Scientist: How does an antibody grip a surface made largely of polar helical side chains and exposed backbone, where water competes for every hydrogen bond? The target is an RRM domain-containing protein from Pseudomonadota.

Target sequence: MLNRLAKLNSEDEIKQLIHQTLSTFGGVESIHIFQPTSDNPQRIALATMSNMEQASQVSNSLGLRAFGHKSLIIPLLRPDI

Starting antibody Fv: VH: QVQLVQSGAEVKKPGSSVKVSCKASGGSISDDVISWVRQAPGQGLEWMGWILVYDGLTNYAQKFQGRVIITADESSNTAYMELNSLKSEDTAVYYCAKALKEKDSSGLWYFARAFDIWGQGTMVTVSS VL: DIVLTQTPLSLPVSLGDQASISCRSSQSLLDSNGNNYLHWYLQKPGQSPKLLIYKASNRASGVPDRFSGSGSGTDFTLKISRVEAEDLGVYFCSQGLSGPYFTFGAGTKLELK

The two are predicted to dock like this:
């Protein structure tokens, strides 16, 4: 997933890839993309699964950091300008 | 429409390995999930594992963890299942199957986690 | 693991009968998006399984409207309004709520009396 995300510029394409990939584990409730700031230059997506067990399975299988009960932090690498 | 064609029947000895191929035609499997399901003679269906082809992400049923390896080759449009350390109880028909994709209410494609396209099956007989 | 219990295991019918097959899950198959991840397959003798119903009530492409699925949570039913000879075989329910684990019911054999 991360390698393909690095080649995508469109938020619609990014959401589509994250949504489709995570749907192999269970229901995906939401995906929010957060733009970089001066204090936090990392662009991220926050994906929320339908329950904690599915989020835990995603975290373990994809090596993603958990956020709250049902959410995962997905780093979005910016391609060269 | 995608069609899945599997490799031919195999007769194996206990302790050996088998590798079954699942070649797709009529469409690419690069954006698909391919599952492997087996059926012992006169028995029900048993899910073994799946691969998300474009990511190489695999998941295996706990029963097969450590014995099964599922791979895919995008360039040949083919998925593979290898089962190691074969026993007589591994005698079964082995199926590959493609997960159903559809759009959700937000218009995004997702896997419904049902299998809409199945290969013809590959009989693997393990006899001592 | 999620256990699926099918009843009956064998269902003898005459052609033209209505048939009803039950699948009970050990856990709710309803997700927070309101989807029931319970699916139905038919396996005819010597053939691969064929998807009939997905997400409890949606007919797969090419499946006749005499097949209908219903239920939510833990209790699901497949109905055939008028059994035809081509409907004979083994019906399996399956769950897809939580990958990586997919499980199947033991099957219900629909056969002539």
């Amino acid at each position: 997933m991360l390698n393909r995300l690095a080649k995508l510029n469109s938020e619609d394409e990014i959401k589509q890839l994250i949504h489709q990939t995570l749907s192999t584990f269970g229901g995906v409730e939401s995906i929010h993309i957060f733009q970089p700031t001066s204090d936090n230059p990392q662009r991220i997506a926050l994906a929320t699964m339908s329950n904690m067990e599915q989020a835990s399975q995603v975290s373990n299988s994809l090596g993603l950091r958990a956020f709250g009960h049902k959410s995962l932090i997905i780093p979005l690498l910016r391609p060269d300008i | 429409q995608v069609q899945l064609v599997q490799s031919g029947a195999e007769v194996k000895k206990p302790g050996s390995s088998v590798k079954v191929s699942c070649k797709a035609s009529g469409g690419s499997i690069s954006d698909d999930v391919i599952s492997w399901v087996r059926q012992a003679p006169g028995q029900g269906l048993e899910w073994m594992g799946w691969i998300l082809v474009y990511d190489g992400l695999t998941n295996y049923a706990q029963k097969f963890q450590g014995r099964v390896i599922i791979t895919a080759d995008e360039s040949s449009n083919t998925a593979y299942m290898e089962l190691n350390s074969l026993k007589s109880e591994d005698t079964a028909v082995y199926y590959c199957a493609k997960a159903l994709k559809e759009k959700d209410s937000s218009g995004l494609w997702y896997f419904a986690r049902a299998f809409d396209i199945w290969g013809q099956g590959t009989m693997v007989t393990v006899s001592s | 693991d999620i256990v699926l219990t099918q009843t009956p295991l064998s269902l003898p019918v005459s052609l033209g009968d209505q048939a009803s097959i039950s699948c009970r899950s050990s856990q709710s198959l309803l997700d927070s998006n309101g989807n029931n991840y319970l699916h139905w397959y038919l396996q005819k003798p010597g053939q691969s399984p064929k998807l009939l119903i997905y997400k409890a009530s949606n007919r797969a492409s090419g499946v006749p409207d005499r097949f209908s699925g219903s239920g939510s949570g833990t209790d699901f039913t497949l109905k055939i309004s008028r059994v035809e000879a081509e409907d004979l075989g083994v019906y399996f329910c399956s769950q897809g709520l939580s990958g990586p684990y997919f499980t199947f019911g033991a099957g219900t054999k629909l056969e002539l009396k």

Colleague: Generally by pairing polar groups while covering nearby nonpolar patches. The structures here, like every gain, loss or tie, are computational estimates. H: and L: mark the heavy and light chains, each numbered sequentially; unprefixed residues are the target's.

Scientist: What about W to S at position H:50, Y to L at H:110 and R to H at H:113?

Colleague: Predicted binding is greatly reduced. In CDR-H2, small serine loses tryptophan's contact with T24. In CDR-H3, H:110 shifts from S23 to H19, and histidine keeps arginine's hydrogen bond to the S23 backbone but misses G26. Any of these could contribute.

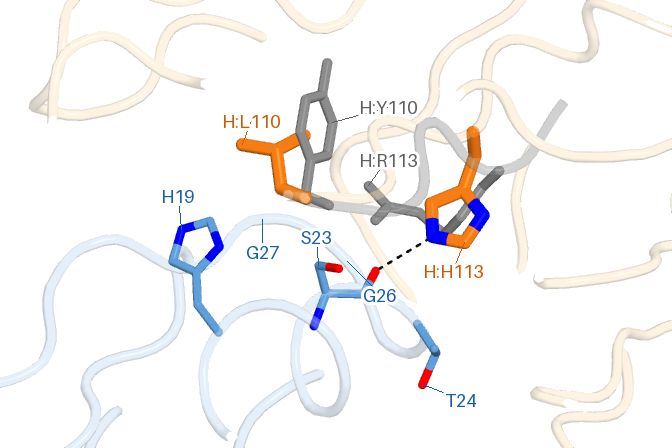
R to H at H:113 and Y to L at H:110 near H19, S23 and G26, with old side chains gray, new ones orange and target residues blue. Each close-up shows one of several predicted models, with close polar atoms joined by dashes; the description keeps to bonds found in a majority of the models.

Scientist: And L to I at position H:52, D to T at H:55 and R to I at H:113?

Colleague: They are predicted to be very damaging, and the complex cannot be placed reliably. Originally, CDR-H2's H:L52 rests against T21 and T24, while H:D55 bonds to the M1 backbone. Isoleucine cannot supply arginine's side-chain hydrogen bonds, but the cause remains uncertain.

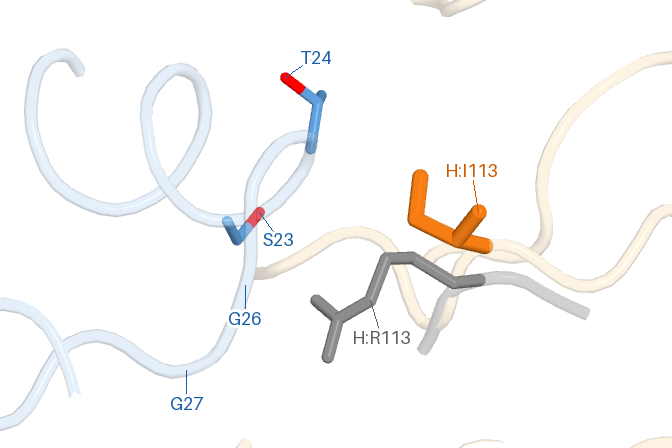
R to I at H:113, with S23, T24 and G26.

Scientist: How about D to Y at position H:31, L to R at H:108 and Y to F at H:110?

Colleague: This design comes out far behind in the prediction. In CDR-H1, a salt bridge to R4 becomes a hydrogen bond. CDR-H3's new arginine pairs with D12 but approaches positively charged K15, and phenylalanine leaves S23 for H19. The charge changes may cost more than they return.

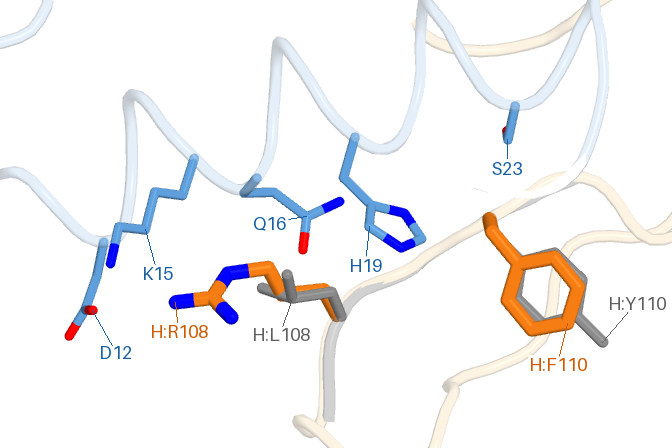
L to R at H:108 and Y to F at H:110, with D12, K15, H19 and S23.

Scientist: What does L to Y at position L:97 do?

Colleague: It is predicted to improve binding, giving the best design so far. This CDR-L3 residue keeps its backbone bond to Q54 and adds a hydrogen bond to N51, which leucine's side chain cannot make. That plausibly outweighs H:Y110 losing touch with S23.

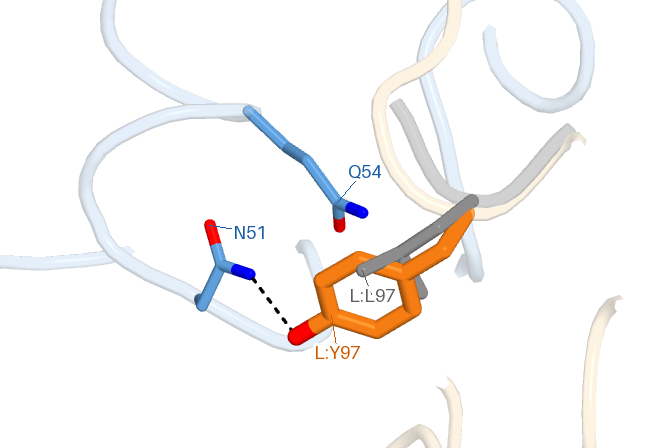
L to Y at L:97, with N51 and Q54.

Scientist: On that design, what about K to R at position H:101, A to V at H:114 and A to F at L:60?

Colleague: Predicted affinity is higher, and all three carry forward. In CDR-H3, lysine merely lies against Q20, whereas arginine hydrogen-bonds to it. Neither H:114 nearby nor L:60 in CDR-L2 holds a steady target contact, before or after. The new bond may help, but its share is unknown.

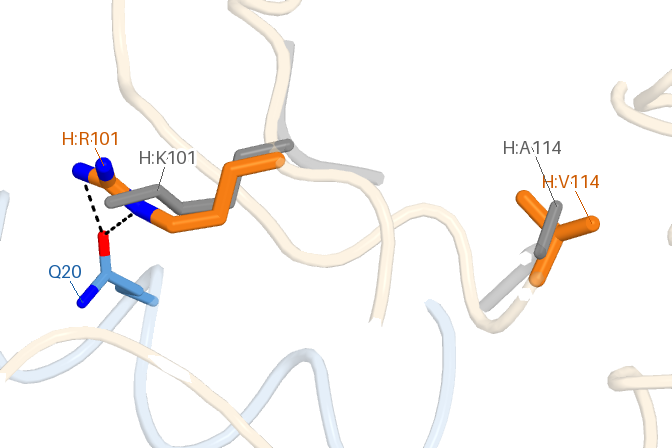
K to R at H:101 and A to V at H:114, with Q20.

Scientist: And P to V at position L:100?

Colleague: Predicted binding is essentially unchanged, so proline stays. Both small nonpolar residues contact F25 and Q57 from CDR-L3, suggesting that the ring is dispensable.

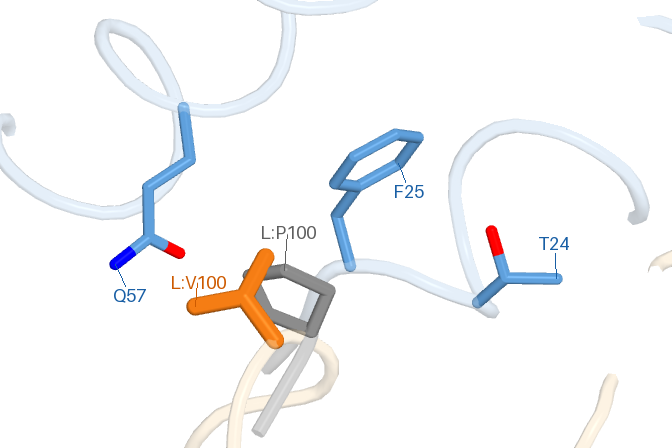
P to V at L:100, with F25 and Q57.

Scientist: What happens with D to N at position L:31?

Colleague: It is predicted to impair binding. This CDR-L1 aspartate only grazes G27 and S50. Asparagine gains a hydrogen bond to S50, while neighboring L:S32 loses its contact there. That trade does not clearly explain the decline, but an extra bond evidently guarantees nothing.

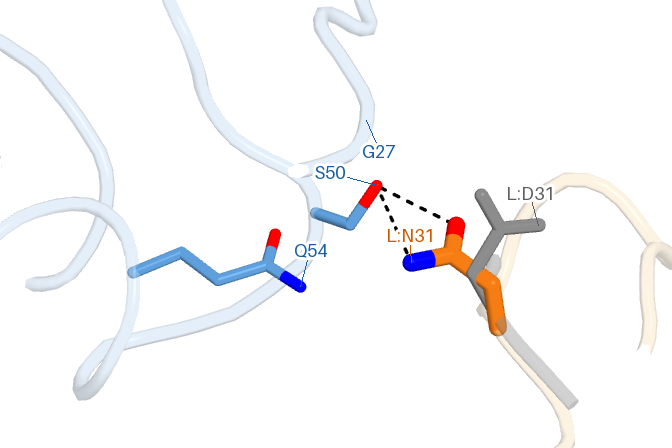
D to N at L:31, with G27 and S50.

Scientist: Suppose we combine D to V at position H:55, F to L at H:111 and R to T at H:113?

Colleague: Predicted affinity is much lower, with no trustworthy binding arrangement. The side chains that bond to the M1, S23 and G26 backbone are gone, as is CDR-H3's ring against Q20 and T24. Their separate costs are unknown.

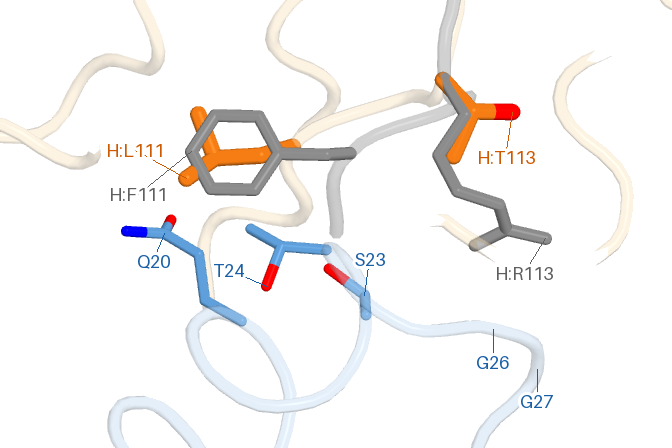
F to L at H:111 and R to T at H:113, laid onto the earlier design's pose beside Q20, S23, T24 and G26.

Scientist: What about Y to D at position H:54?

Colleague: It comes out behind the best design so far in the prediction. This CDR-H2 tyrosine lies against R4 and L17 and hydrogen-bonds to R4 and T21. Aspartate makes a salt bridge with R4 but loses L17 and T21. One charge pair apparently cannot replace that reach.

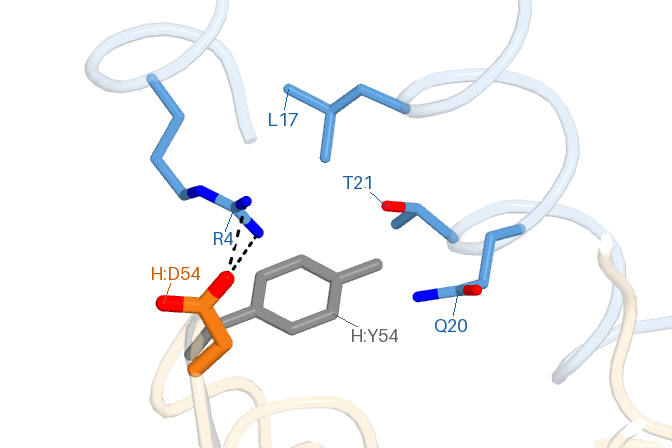
Y to D at H:54, with R4, L17 and T21.

Scientist: And L to P at position H:52?

Colleague: That is predicted to be damaging. Leucine's contact with T21 disappears, and H:Y54 loses L17 and hydrogen bonds to R4 and T21. Proline restricts the backbone, so it may reshape CDR-H2 and displace the tyrosine.

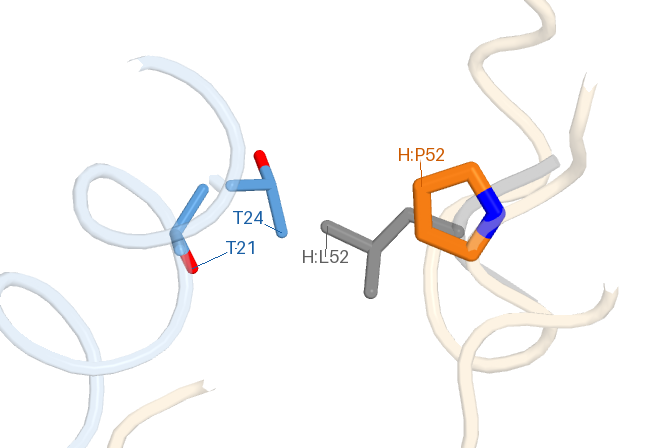
L to P at H:52, with T21 and T24.

Scientist: How do L to Q at position H:108, R to L at H:113 and N to I at L:33 fare?

Colleague: Predicted binding is sharply reduced. Glutamine bonds to the Q16 backbone, and CDR-L1's isoleucine settles against G27, V28, E29 and S50, where asparagine made little contact. However, H:L113 only rests on T24. Losing the S23 and G26 bonds is a plausible cause, though not isolated.

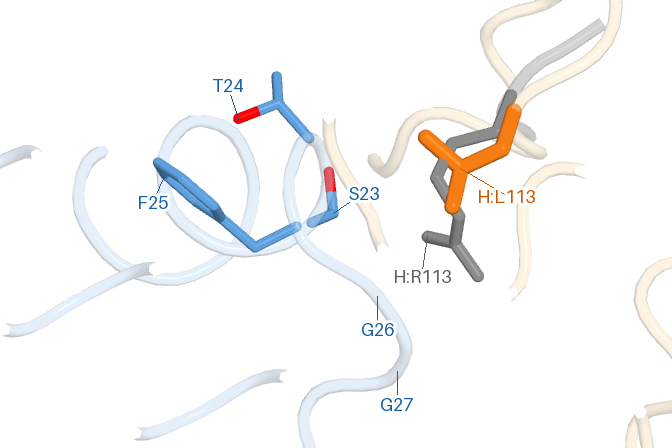
R to L at H:113, with S23, T24 and G26.

Scientist: What about A to L at position H:99, P to I at L:100 and Y to P at L:101?

Colleague: Together they are predicted to be advantageous, and become the best design so far. Isoleucine keeps F25 but drops Q57, and proline gives up tyrosine's faint touch on Q57. CDR-H3's H:99 still has no steady target contact. Elsewhere, H:L52 gains T24 and L:S98 bonds to Q54. The loops may sit better, but the contacts single out no edit.

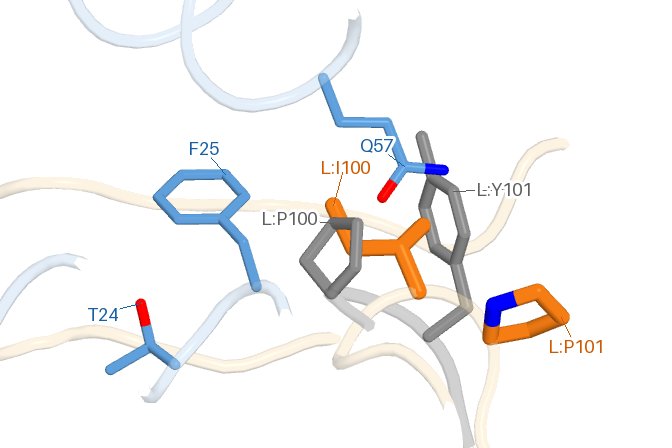
P to I at L:100 and Y to P at L:101, with F25 and Q57.

Scientist: And F to Y at position H:111?

Colleague: It is predicted to be tolerated, without a clear gain, so phenylalanine stays. Tyrosine preserves the Q20 and T24 contacts and the backbone bond to S23. Its added hydrogen bond to Q20 may only repay the cost of shedding water.

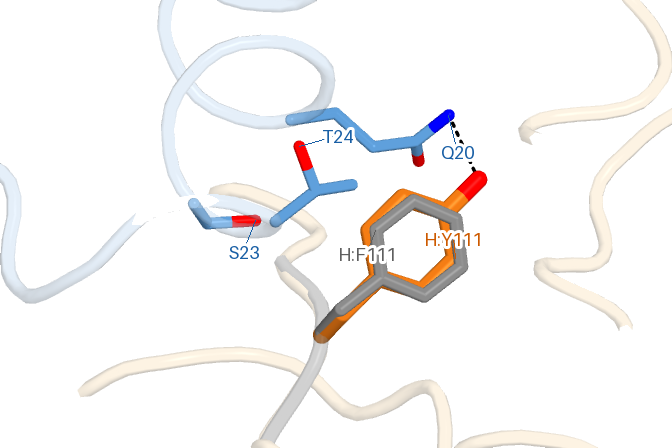
F to Y at H:111, with Q20, S23 and T24.

Scientist: What follows from Y to R at position H:110, F to L at H:111 and S to N at L:98?

Colleague: These are predicted to impair binding severely. Arginine hardly reaches S23, where tyrosine sits, although leucine keeps phenylalanine's contacts and CDR-L3's asparagine adds a bond to E53. Elsewhere, L:G99 loses its backbone bond with F25, and H:Y54 its bond to Q20. That suggests a wider disturbance.

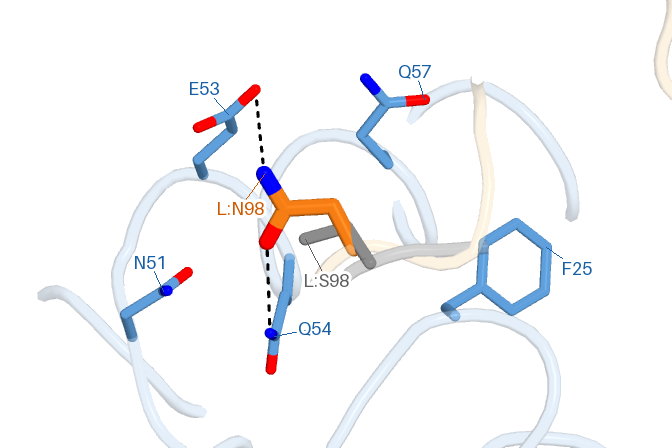
S to N at L:98, with F25, E53 and Q54.

Scientist: And R to K at position H:101, L to R at H:108 and Y to G at L:97?

Colleague: Predicted affinity is lower. Lysine loses the Q20 hydrogen bond and glycine the N51 bond. H:R108 again approaches K15, now without pairing with D12. All three could contribute.

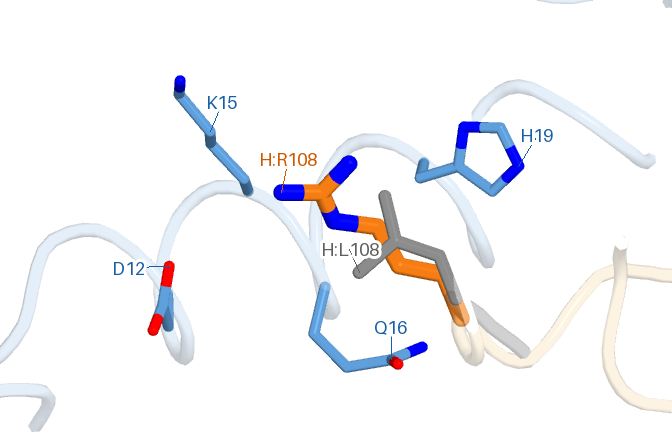
L to R at H:108, with D12, K15, Q16 and H19.

Scientist: Which design is best overall?

Colleague: The one carrying H:L99, H:R101, H:V114, L:F60, L:Y97, L:I100 and L:P101. It comes out far ahead of the start in the prediction, with a confidently modelled interface.

Final sequence: VH: QVQLVQSGAEVKKPGSSVKVSCKASGGSISDDVISWVRQAPGQGLEWMGWILVYDGLTNYAQKFQGRVIITADESSNTAYMELNSLKSEDTAVYYCAKLLREKDSSGLWYFARVFDIWGQGTMVTVSS VL: DIVLTQTPLSLPVSLGDQASISCRSSQSLLDSNGNNYLHWYLQKPGQSPKLLIYKASNRFSGVPDRFSGSGSGTDFTLKISRVEAEDLGVYFCSQGYSGIPFTFGAGTKLELK

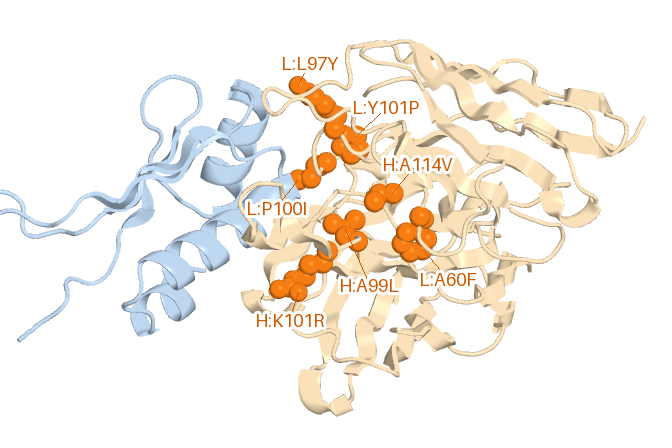
The whole final complex, with the target pale blue, the binder pale orange and side chains that differ from the start as orange spheres.

Scientist: So what does this target want from a binder?

Colleague: The predictions favor covering the helix from Q16 to F25 while bonding along its edges. Single edits support tyrosine at H:54 against R4, L17 and T21, leucine at H:52 beside T21, and tyrosine at L:97 reaching N51. Either phenylalanine or tyrosine suits H:111, and a compact nonpolar residue suits L:100 against F25.

Combined edits more tentatively favor arginine at H:113 for the S23 and G26 backbone, arginine at H:101 for Q20, aspartate at H:55 for M1, tyrosine at H:110 and leucine at H:108. The predictions disfavor proline at H:52, aspartate at H:54, asparagine at L:31 and possibly positive charge near K15. A new polar bond seems a poor bargain when established contacts are widely lost.